The target is a DNA-binding transcriptional regulator of the MarR family, or possibly one domain of it.

Target sequence: MELHDCMNFLLSVSQNKVFKHFSKLLQEYKLTPAQYGVLNCLWQDGALSPKQIGALLHLEAPTVSGILDRMQKADLIERSIDENSRRNVWVIPTEKANAMKDPIEKVTQQLNTVVLKDLADDETLVLKKALTTIITSDFHEDV

Starting antibody Fv, with heavy chain (HC) and light chain (LC) each numbered sequentially: VH: QVQLVQSGAEVKKPGSSVKVSCKASGGTYIIYGISWVRQAPGQGLEWMGGIDLLDGKTNYAQKFQGRVTITADESSAYMELSSLRSEDTAVYYCATEDGRYGLEYFAYWGQGTLVTVSS VL: DIQMTQSPSTLSASVGDRVTITCRASQNINDNLAWYQQKPGKAPNLLIYKASILQTGVPSRFSGSGSGTEFTLTISSLQPDDLATYYCQQYYDNYTFGQGTKVEVK

Modelled complex:
Amino acid sequence: MELHDCMNFLLSVSQNKVFKHFSKLLQEYKLTPAQYGVLNCLWQDGALSPKQIGALLHLEAPTVSGILDRMQKADLIERSIDENSRRNVWVIPTEKANAMKDPIEKVTQQLNTVVLKDLADDETLVLKKALTTIITSDFHEDV
Amino acid sequence: QVQLVQSGAEVKKPGSSVKVSCKASGGTYIIYGISWVRQAPGQGLEWMGGIDLLDGKTNYAQKFQGRVTITADESSAYMELSSLRSEDTAVYYCATEDGRYGLEYFAYWGQGTLVTVSS
Amino acid sequence: DIQMTQSPSTLSASVGDRVTITCRASQNINDNLAWYQQKPGKAPNLLIYKASILQTGVPSRFSGSGSGTEFTLTISSLQPDDLATYYCQQYYDNYTFGQGTKVEVK
């Protein structure tokens, strides 16, 4: 198998390239791609628990906790404790974060325009479907 | 992997200043923060301060407030320590957070820079 | 500043021994604690973050536990390669290191 036919190689190089470009676009807003992911979840779904955020982003609990800690220090989110004796932690975006919502939507449209510029519309649809299938697939070996 | 490469060893006189550089290269992800940690001979690790590369904010340990200045440009971070004393003889490390998620523990360390302060 | 107090300062143990190092914070730091290993003449290496999560490539004989103010690093069966100085570090508010624990062979 040649290297450019290796799925791990194709995905790793593509992800690095997209990530670096997105990080540059987000720098004006002092936001990382991971922090964008959290905010997008909150803007779409409202208040969420750290566990729900982890499930949506496909991230482990320690990683989510670390991202949220940094976002709280940066005044991007707040955490509240549910006083109904359940000790639930709910995450909500701050006014600072909400002010970025519309500009960040434009940044993500810019990113997708650049990333997809050399693909036909049908190639884009197939690509998104294929990546989603891989994301939800169980890599369990059938032996 | 991210590599942190520091400037070479320095010998300084008391009362002068030293500026140590740290260049980040390689790795898959962008560096979001750089901290400076020193270690005097036979002693433990001591955090001096750091810079958040997203917003340019610096934080300094109370012990070094007023003597340390941390700056960064597109390719490097710098730590300047002024009014040097013999007690400032140490190895100075730069260290960075996890580059993928910007997590606050130090996943990558530079090789260290020996600064000797002697008359 | 949050003070971090390690004990013991020096620990002598034989290969195969279970080794325990403790770290106490002057205030609640949740689980925002890392452990580092440092060998002479080298930069520190990250072992554990979030009090208990092993960094990639760290042998499973290392484990961490604790939250709040009391934390423990354990080496279940000491190996010759584990002879080093160990530091805890809080990252709850800025950064503070413990004084270090030197692990020596008996």

All structures and binding outcomes described here come from computation, and none has been measured.

The first mutant carries HC Glu104Tyr in CDR-H3, where the glutamate packs against target Lys73 and forms a salt bridge with it. Relative to the starting design, the change greatly weakens the predicted association. The mutant has no reliable pose, so its contacts are unknown, but a neutral ring cannot replace the charge pairing with the lysine. The starting design remains the incumbent, the best design so far.

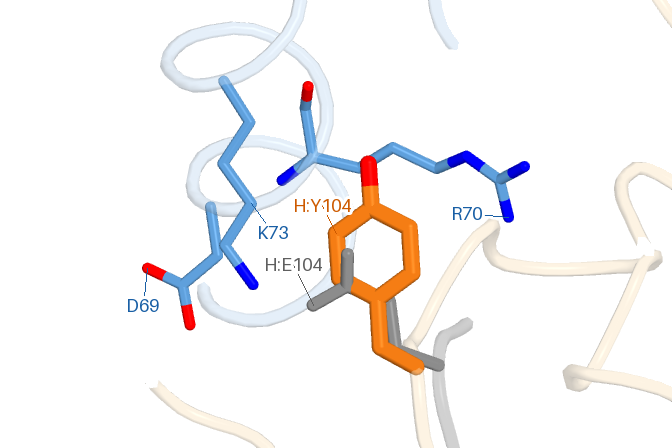
HC Glu104Tyr laid onto the earlier design's pose near target Asp69, Arg70 and Lys73, with the old side chain gray, the new one orange and target residues blue. These views use one predicted model apiece and draw its polar contacts as dashes; the text goes by what most predictions agree on, which may be fewer bonds.

The next mutant combines HC Leu103Phe with LC Ile53Ser. The CDR-H3 leucine lies against target Gly66 and Ile67, and the CDR-L2 isoleucine against target Pro62. The predicted effect on binding is strongly unfavorable, and no dependable pose emerges. One change enlarges a hydrophobic contact residue and the other makes one small and polar, so either could be responsible.

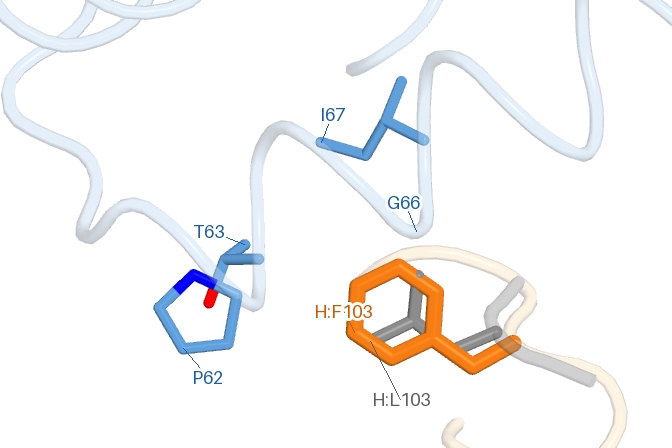
HC Leu103Phe with target Pro62, Thr63, Gly66 and Ile67.

HC Leu103Phe is then made alone, again replacing the leucine on target Gly66 and Ile67. It produces much weaker predicted binding, and the pose is again uncertain. This change is therefore harmful enough without the serine, whose own effect stays unknown. Leucine probably fits closely against the helix at the glycine, where a larger, rigid ring does not.

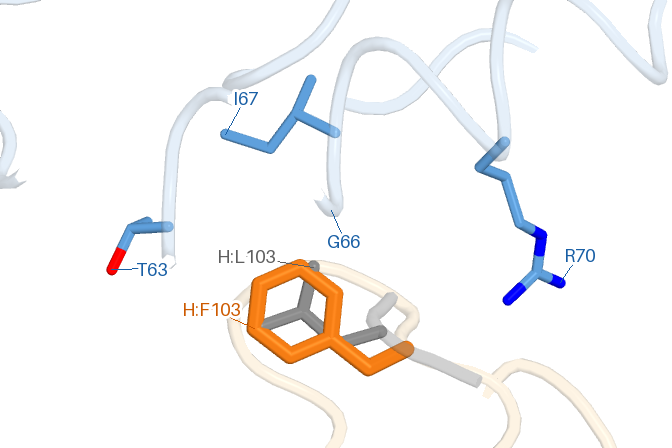
HC Leu103Phe with target Thr63, Gly66, Ile67 and Arg70.

LC Tyr49Trp alters a framework residue that has no steady contact with the target. It leaves the Fv a much stronger predicted binder and becomes the incumbent. The tryptophan packs on target Pro62, and HC Ile30 gains a contact with target Lys20. The larger indole likely reaches a proline ring that tyrosine could not cover.

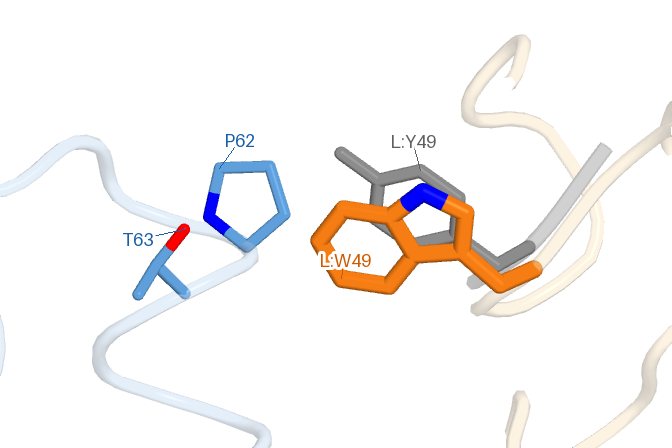
LC Tyr49Trp with target Pro62 and Thr63.

HC Tyr101Met and HC Glu104Trp are introduced together in CDR-H3. The tyrosine packs on target Leu59, Thr63 and Ile67, while the glutamate now lies against target Arg70 as well as its salt-bridge partner Lys73. Relative to the incumbent, the pair sharply weakens the modelled association. The mutant cannot be placed with confidence, and the loss of the aromatic ring cannot be separated from the loss of the charge.

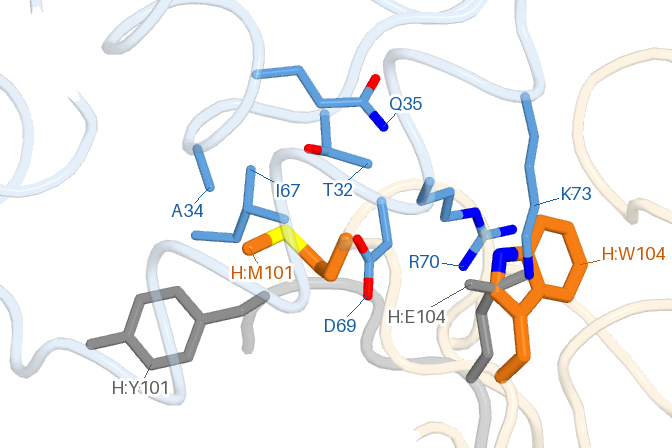
HC Tyr101Met and HC Glu104Trp laid onto the earlier design's pose, with target residues including Ile67, Arg70 and Lys73.

HC Gly102Tyr adds a side chain to a CDR-H3 residue that hydrogen-bonds to target Arg70 through its backbone. The predicted effect is favorable, and the change is carried forward. Tyrosine keeps that bond and packs on target Thr32 and Arg70. In addition, HC Asp52 regains a salt bridge to Arg70 seen in the starting design, and HC Leu54 reaches target Leu31. The ring plausibly fills unused space and steadies the arginine.

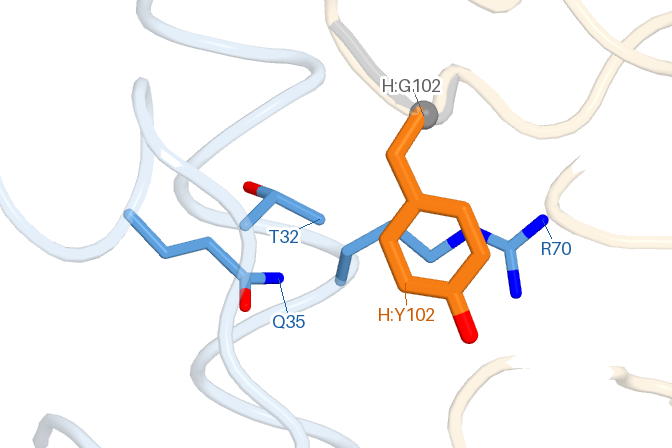
HC Gly102Tyr with target Thr32, Gln35 and Arg70.

The next mutant pairs LC Asn32Gln in CDR-L1 with LC Tyr95Trp in CDR-L3. In the incumbent, the asparagine only grazes target Asp69 and Lys73, and the tyrosine only grazes Arg70. The result is essentially unaltered predicted binding, and neither change is kept. Glutamine packs on Asp69 and hydrogen-bonds to Lys73, but the new tryptophan finds no steady partner, and LC Trp49 loses a contact with target Thr63. The gains and losses may cancel.

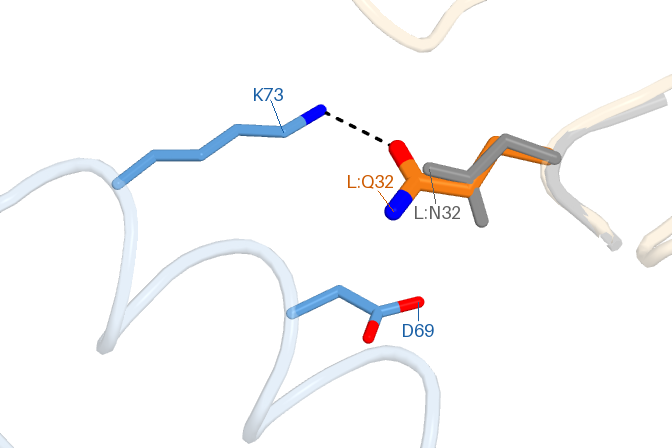
LC Asn32Gln with target Asp69 and Lys73.

HC Tyr101Val replaces the ring that rests on target Leu59, Thr63 and Ile67. It leaves the Fv a far weaker predicted binder, with no trustworthy pose. Valine is hydrophobic but probably too short to span this patch.

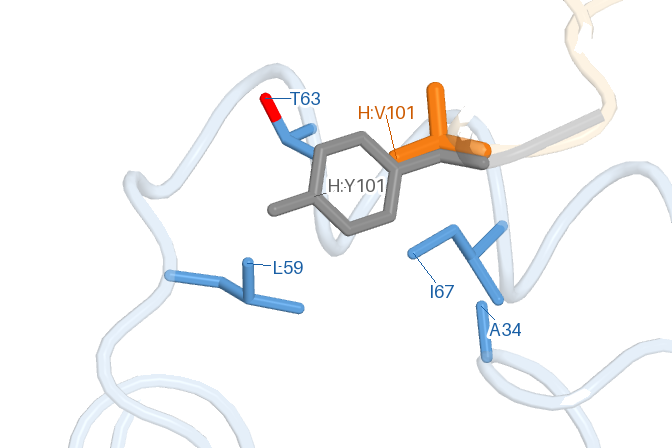
HC Tyr101Val with target Ala34, Leu59, Thr63 and Ile67.

HC Thr28Leu in CDR-H1 accompanies HC Leu54Val in CDR-H2. The threonine touches target Asn16, and the leucine touches target loop residues Lys30 and Leu31. Relative to the incumbent, the pair does not appreciably alter the predicted association and is not retained. Both new residues keep those contacts, valine adds target Thr32, and HC Tyr102 reaches target Gln35. However, HC Tyr32 loses a hydrogen bond to target Ser23, and LC Trp49 loses its contact with target Thr63. The interface seems to trade contacts without net benefit.

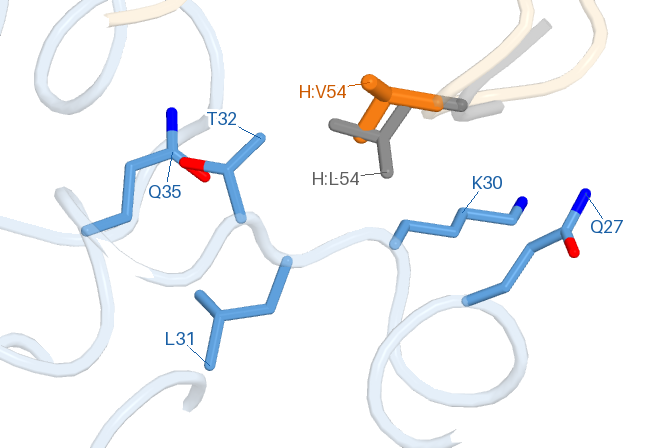
HC Leu54Val with target Gln27, Lys30, Leu31, Thr32 and Gln35.

HC Glu104Gly removes the side chain that packs on target Arg70 and forms the salt bridge with Lys73. The modelled effect is strongly unfavorable. Glycine makes only marginal contact with Arg70, and the bridge from HC Asp52 to that arginine disappears. HC Leu54 also parts from target Leu31, and LC Trp49 from target Thr63. Losing both charge and packing, perhaps with added loop flexibility, appears to loosen the wider interface.

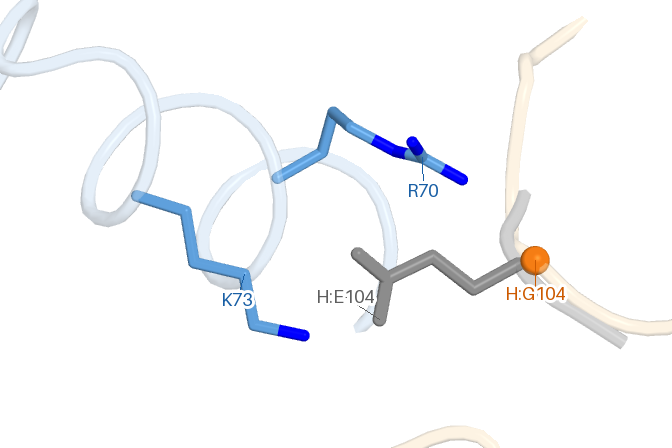
HC Glu104Gly with target Arg70 and Lys73.

HC Glu104Tyr is tested again, now alongside LC Trp49 and HC Tyr102, replacing the same glutamate against target Arg70 and Lys73. It produces weaker predicted binding, though the loss is smaller than in the starting background. The tyrosine packs on both basic residues and hydrogen-bonds to Arg70, but offers no salt bridge. Every replacement tried here removes the negative charge and fares worse, which suggests that the charge matters.

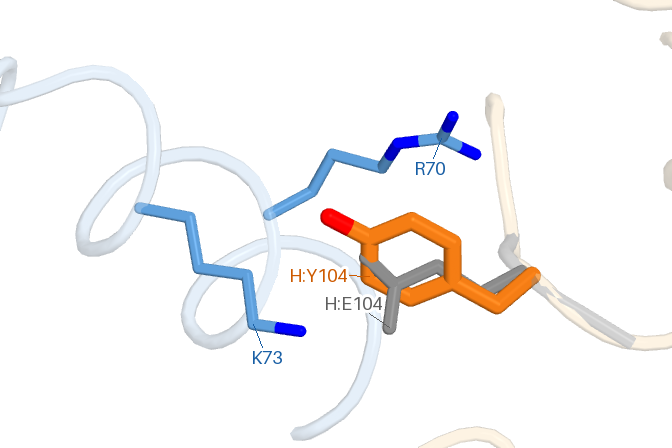
HC Glu104Tyr with target Arg70 and Lys73.

HC Gly33Glu in CDR-H1 and LC Asn32Glu in CDR-L1 add two carboxylates. The glycine has no steady target contact, and the asparagine just brushes target Asp69 and Lys73. Together they leave the Fv a stronger predicted binder, and this mutant becomes the incumbent. HC Glu33 forms a salt bridge with target Arg70, which also gains a hydrogen bond to the backbone of HC Leu103. LC Glu32 forms a salt bridge with Lys73 while packing against the like-charged Asp69. The new charge pairs likely outweigh that repulsion, although neither change can be credited alone.

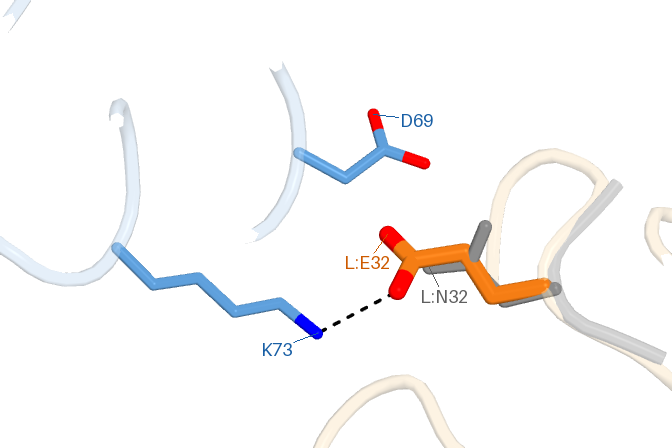
LC Asn32Glu with target Asp69 and Lys73.

HC Asp52His replaces the CDR-H2 aspartate that forms a salt bridge with target Arg70. Relative to the incumbent, it weakens the predicted association. Histidine makes no lasting contact, HC Leu53 loses a backbone hydrogen bond to target Gln27, and HC Leu54 leaves target Lys30 and Thr32. A new salt bridge from HC Asp55 to Lys30 and a new hydrogen bond from HC Tyr102 to Arg70 do not compensate. The aspartate may both bind the arginine and position its own loop.

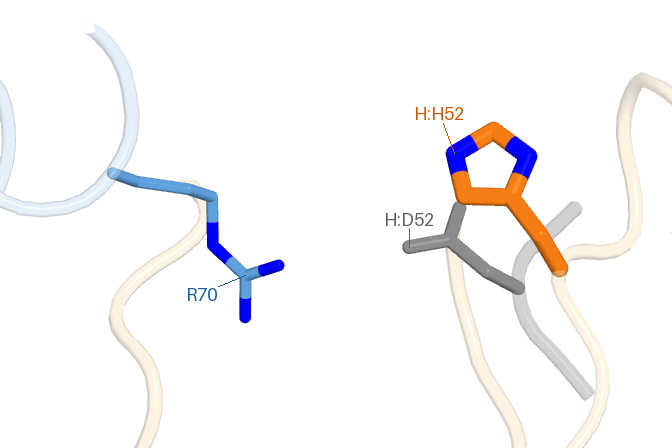
HC Asp52His with target Arg70.

HC Tyr101Thr puts a small polar residue in place of the ring on target Leu59, Thr63 and Ile67. The predicted effect is highly unfavorable. Threonine retains only Thr63, while HC Tyr29 loses target Phe19 and HC Leu54 loses target Thr32. As with valine, the side chain is probably too small to cover the patch.

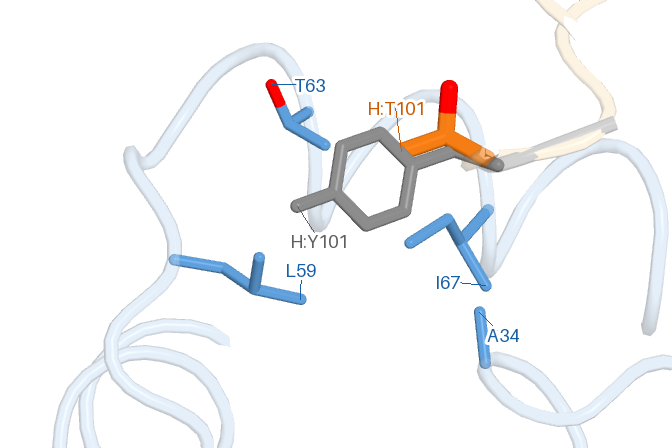
HC Tyr101Thr with target Ala34, Leu59, Thr63 and Ile67.

HC Tyr102Lys replaces the tyrosine that packs on target Thr32 and Arg70 and binds the latter through its backbone. It produces much weaker modelled binding. Lysine keeps only the Thr32 contact, and Arg70 exchanges its salt bridges with HC Glu33 and HC Asp52 for ones with HC Glu104 and LC Glu32. HC Leu53 loses its bond to target Gln27, and HC Lys57 comes close to the like-charged target Lys30. A positive charge beside the arginine likely disrupts its network of acidic partners.

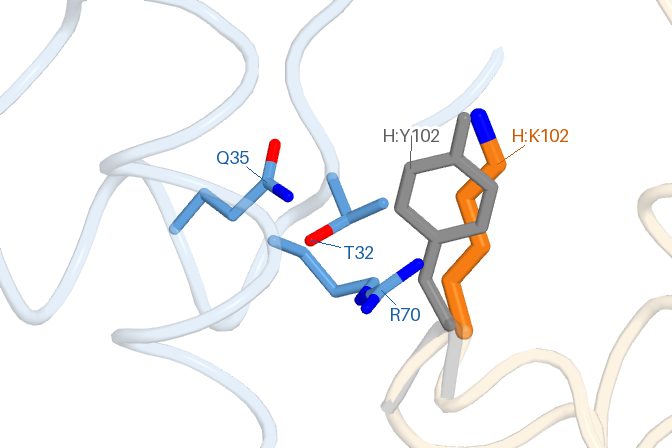
HC Tyr102Lys with target Thr32, Gln35 and Arg70.

HC Glu33Pro removes the CDR-H1 salt bridge to target Arg70. It leaves the Fv a weaker predicted binder. Proline scarcely reaches the arginine, and neighboring HC Tyr32 loses its hydrogen bond to target Ser23 and its packing on target Thr32. This is consistent with a useful charge at the position, but proline may also distort the loop.

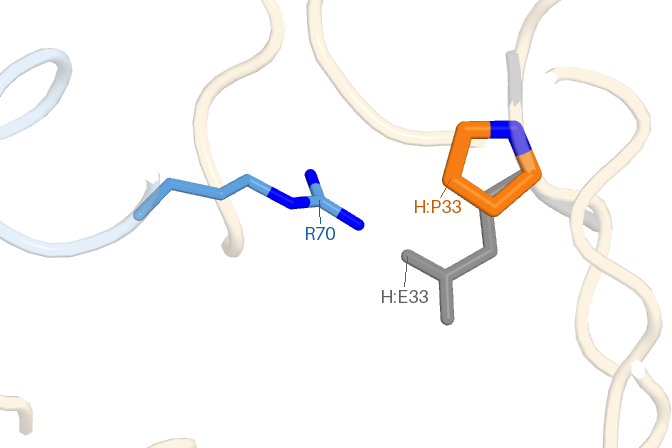
HC Glu33Pro with target Arg70.

LC Ile53Tyr enlarges the CDR-L2 residue that rests on target Pro62. Relative to the incumbent, it leaves the predicted association about the same and is not adopted. Tyrosine packs on the same proline and gains no other partner, so the extra bulk appears to be tolerated but unused.

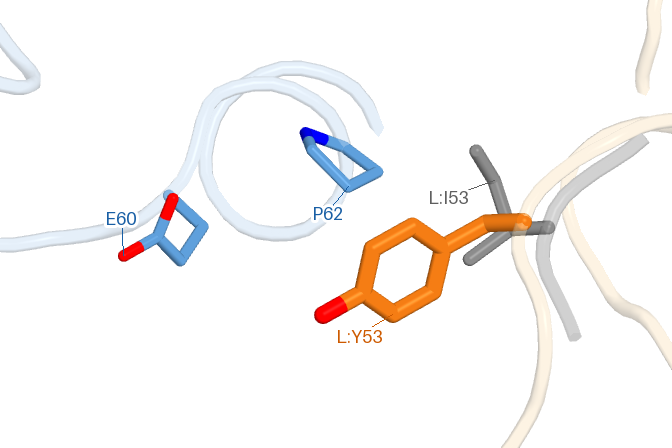
LC Ile53Tyr with target Glu60 and Pro62.

The best design overall carries HC Gly33Glu, HC Gly102Tyr, LC Asn32Glu and LC Tyr49Trp. It is predicted to bind far better than the starting design, and its interface is modelled with confidence.

Final sequence: VH: QVQLVQSGAEVKKPGSSVKVSCKASGGTYIIYEISWVRQAPGQGLEWMGGIDLLDGKTNYAQKFQGRVTITADESSAYMELSSLRSEDTAVYYCATEDGRYYLEYFAYWGQGTLVTVSS VL: DIQMTQSPSTLSASVGDRVTITCRASQNINDELAWYQQKPGKAPNLLIWKASILQTGVPSRFSGSGSGTEFTLTISSLQPDDLATYYCQQYYDNYTFGQGTKVEVK

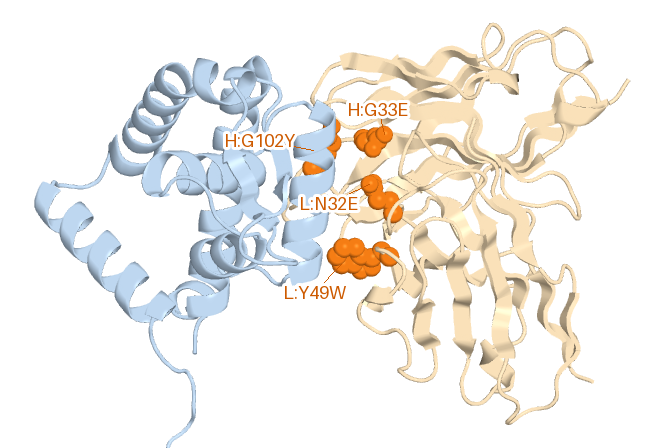
The final complex, with the target pale blue, the binder pale orange and side chains that differ from the start shown as orange spheres.

The predictions favor a binder that surrounds two basic residues on one target helix with acidic side chains. HC Glu33 and HC Asp52 pair with target Arg70, and HC Glu104 and LC Glu32 pair with target Lys73. Backbone hydrogen bonds add to these, from HC Tyr102 and Leu103 to the arginine and from LC Tyr91 and Tyr92 to the lysine. Nearby target Asp69 takes the opposite charge from LC Lys50.

They also favor packing of the right size: a large aromatic at HC 101 over target Leu59, Thr63 and Ile67, tyrosine at HC 102 against target Thr32 and Arg70, leucine at HC 103 on target Gly66 and Ile67, and tryptophan at LC 49 on target Pro62. LC 53 accepts isoleucine or tyrosine, and HC 28 and 54 tolerate the one pair of substitutions tried. The predictions disfavor removing the acids at HC 33, 52 or 104, shrinking HC 101, placing a positive charge at HC 102, and enlarging HC 103 to phenylalanine.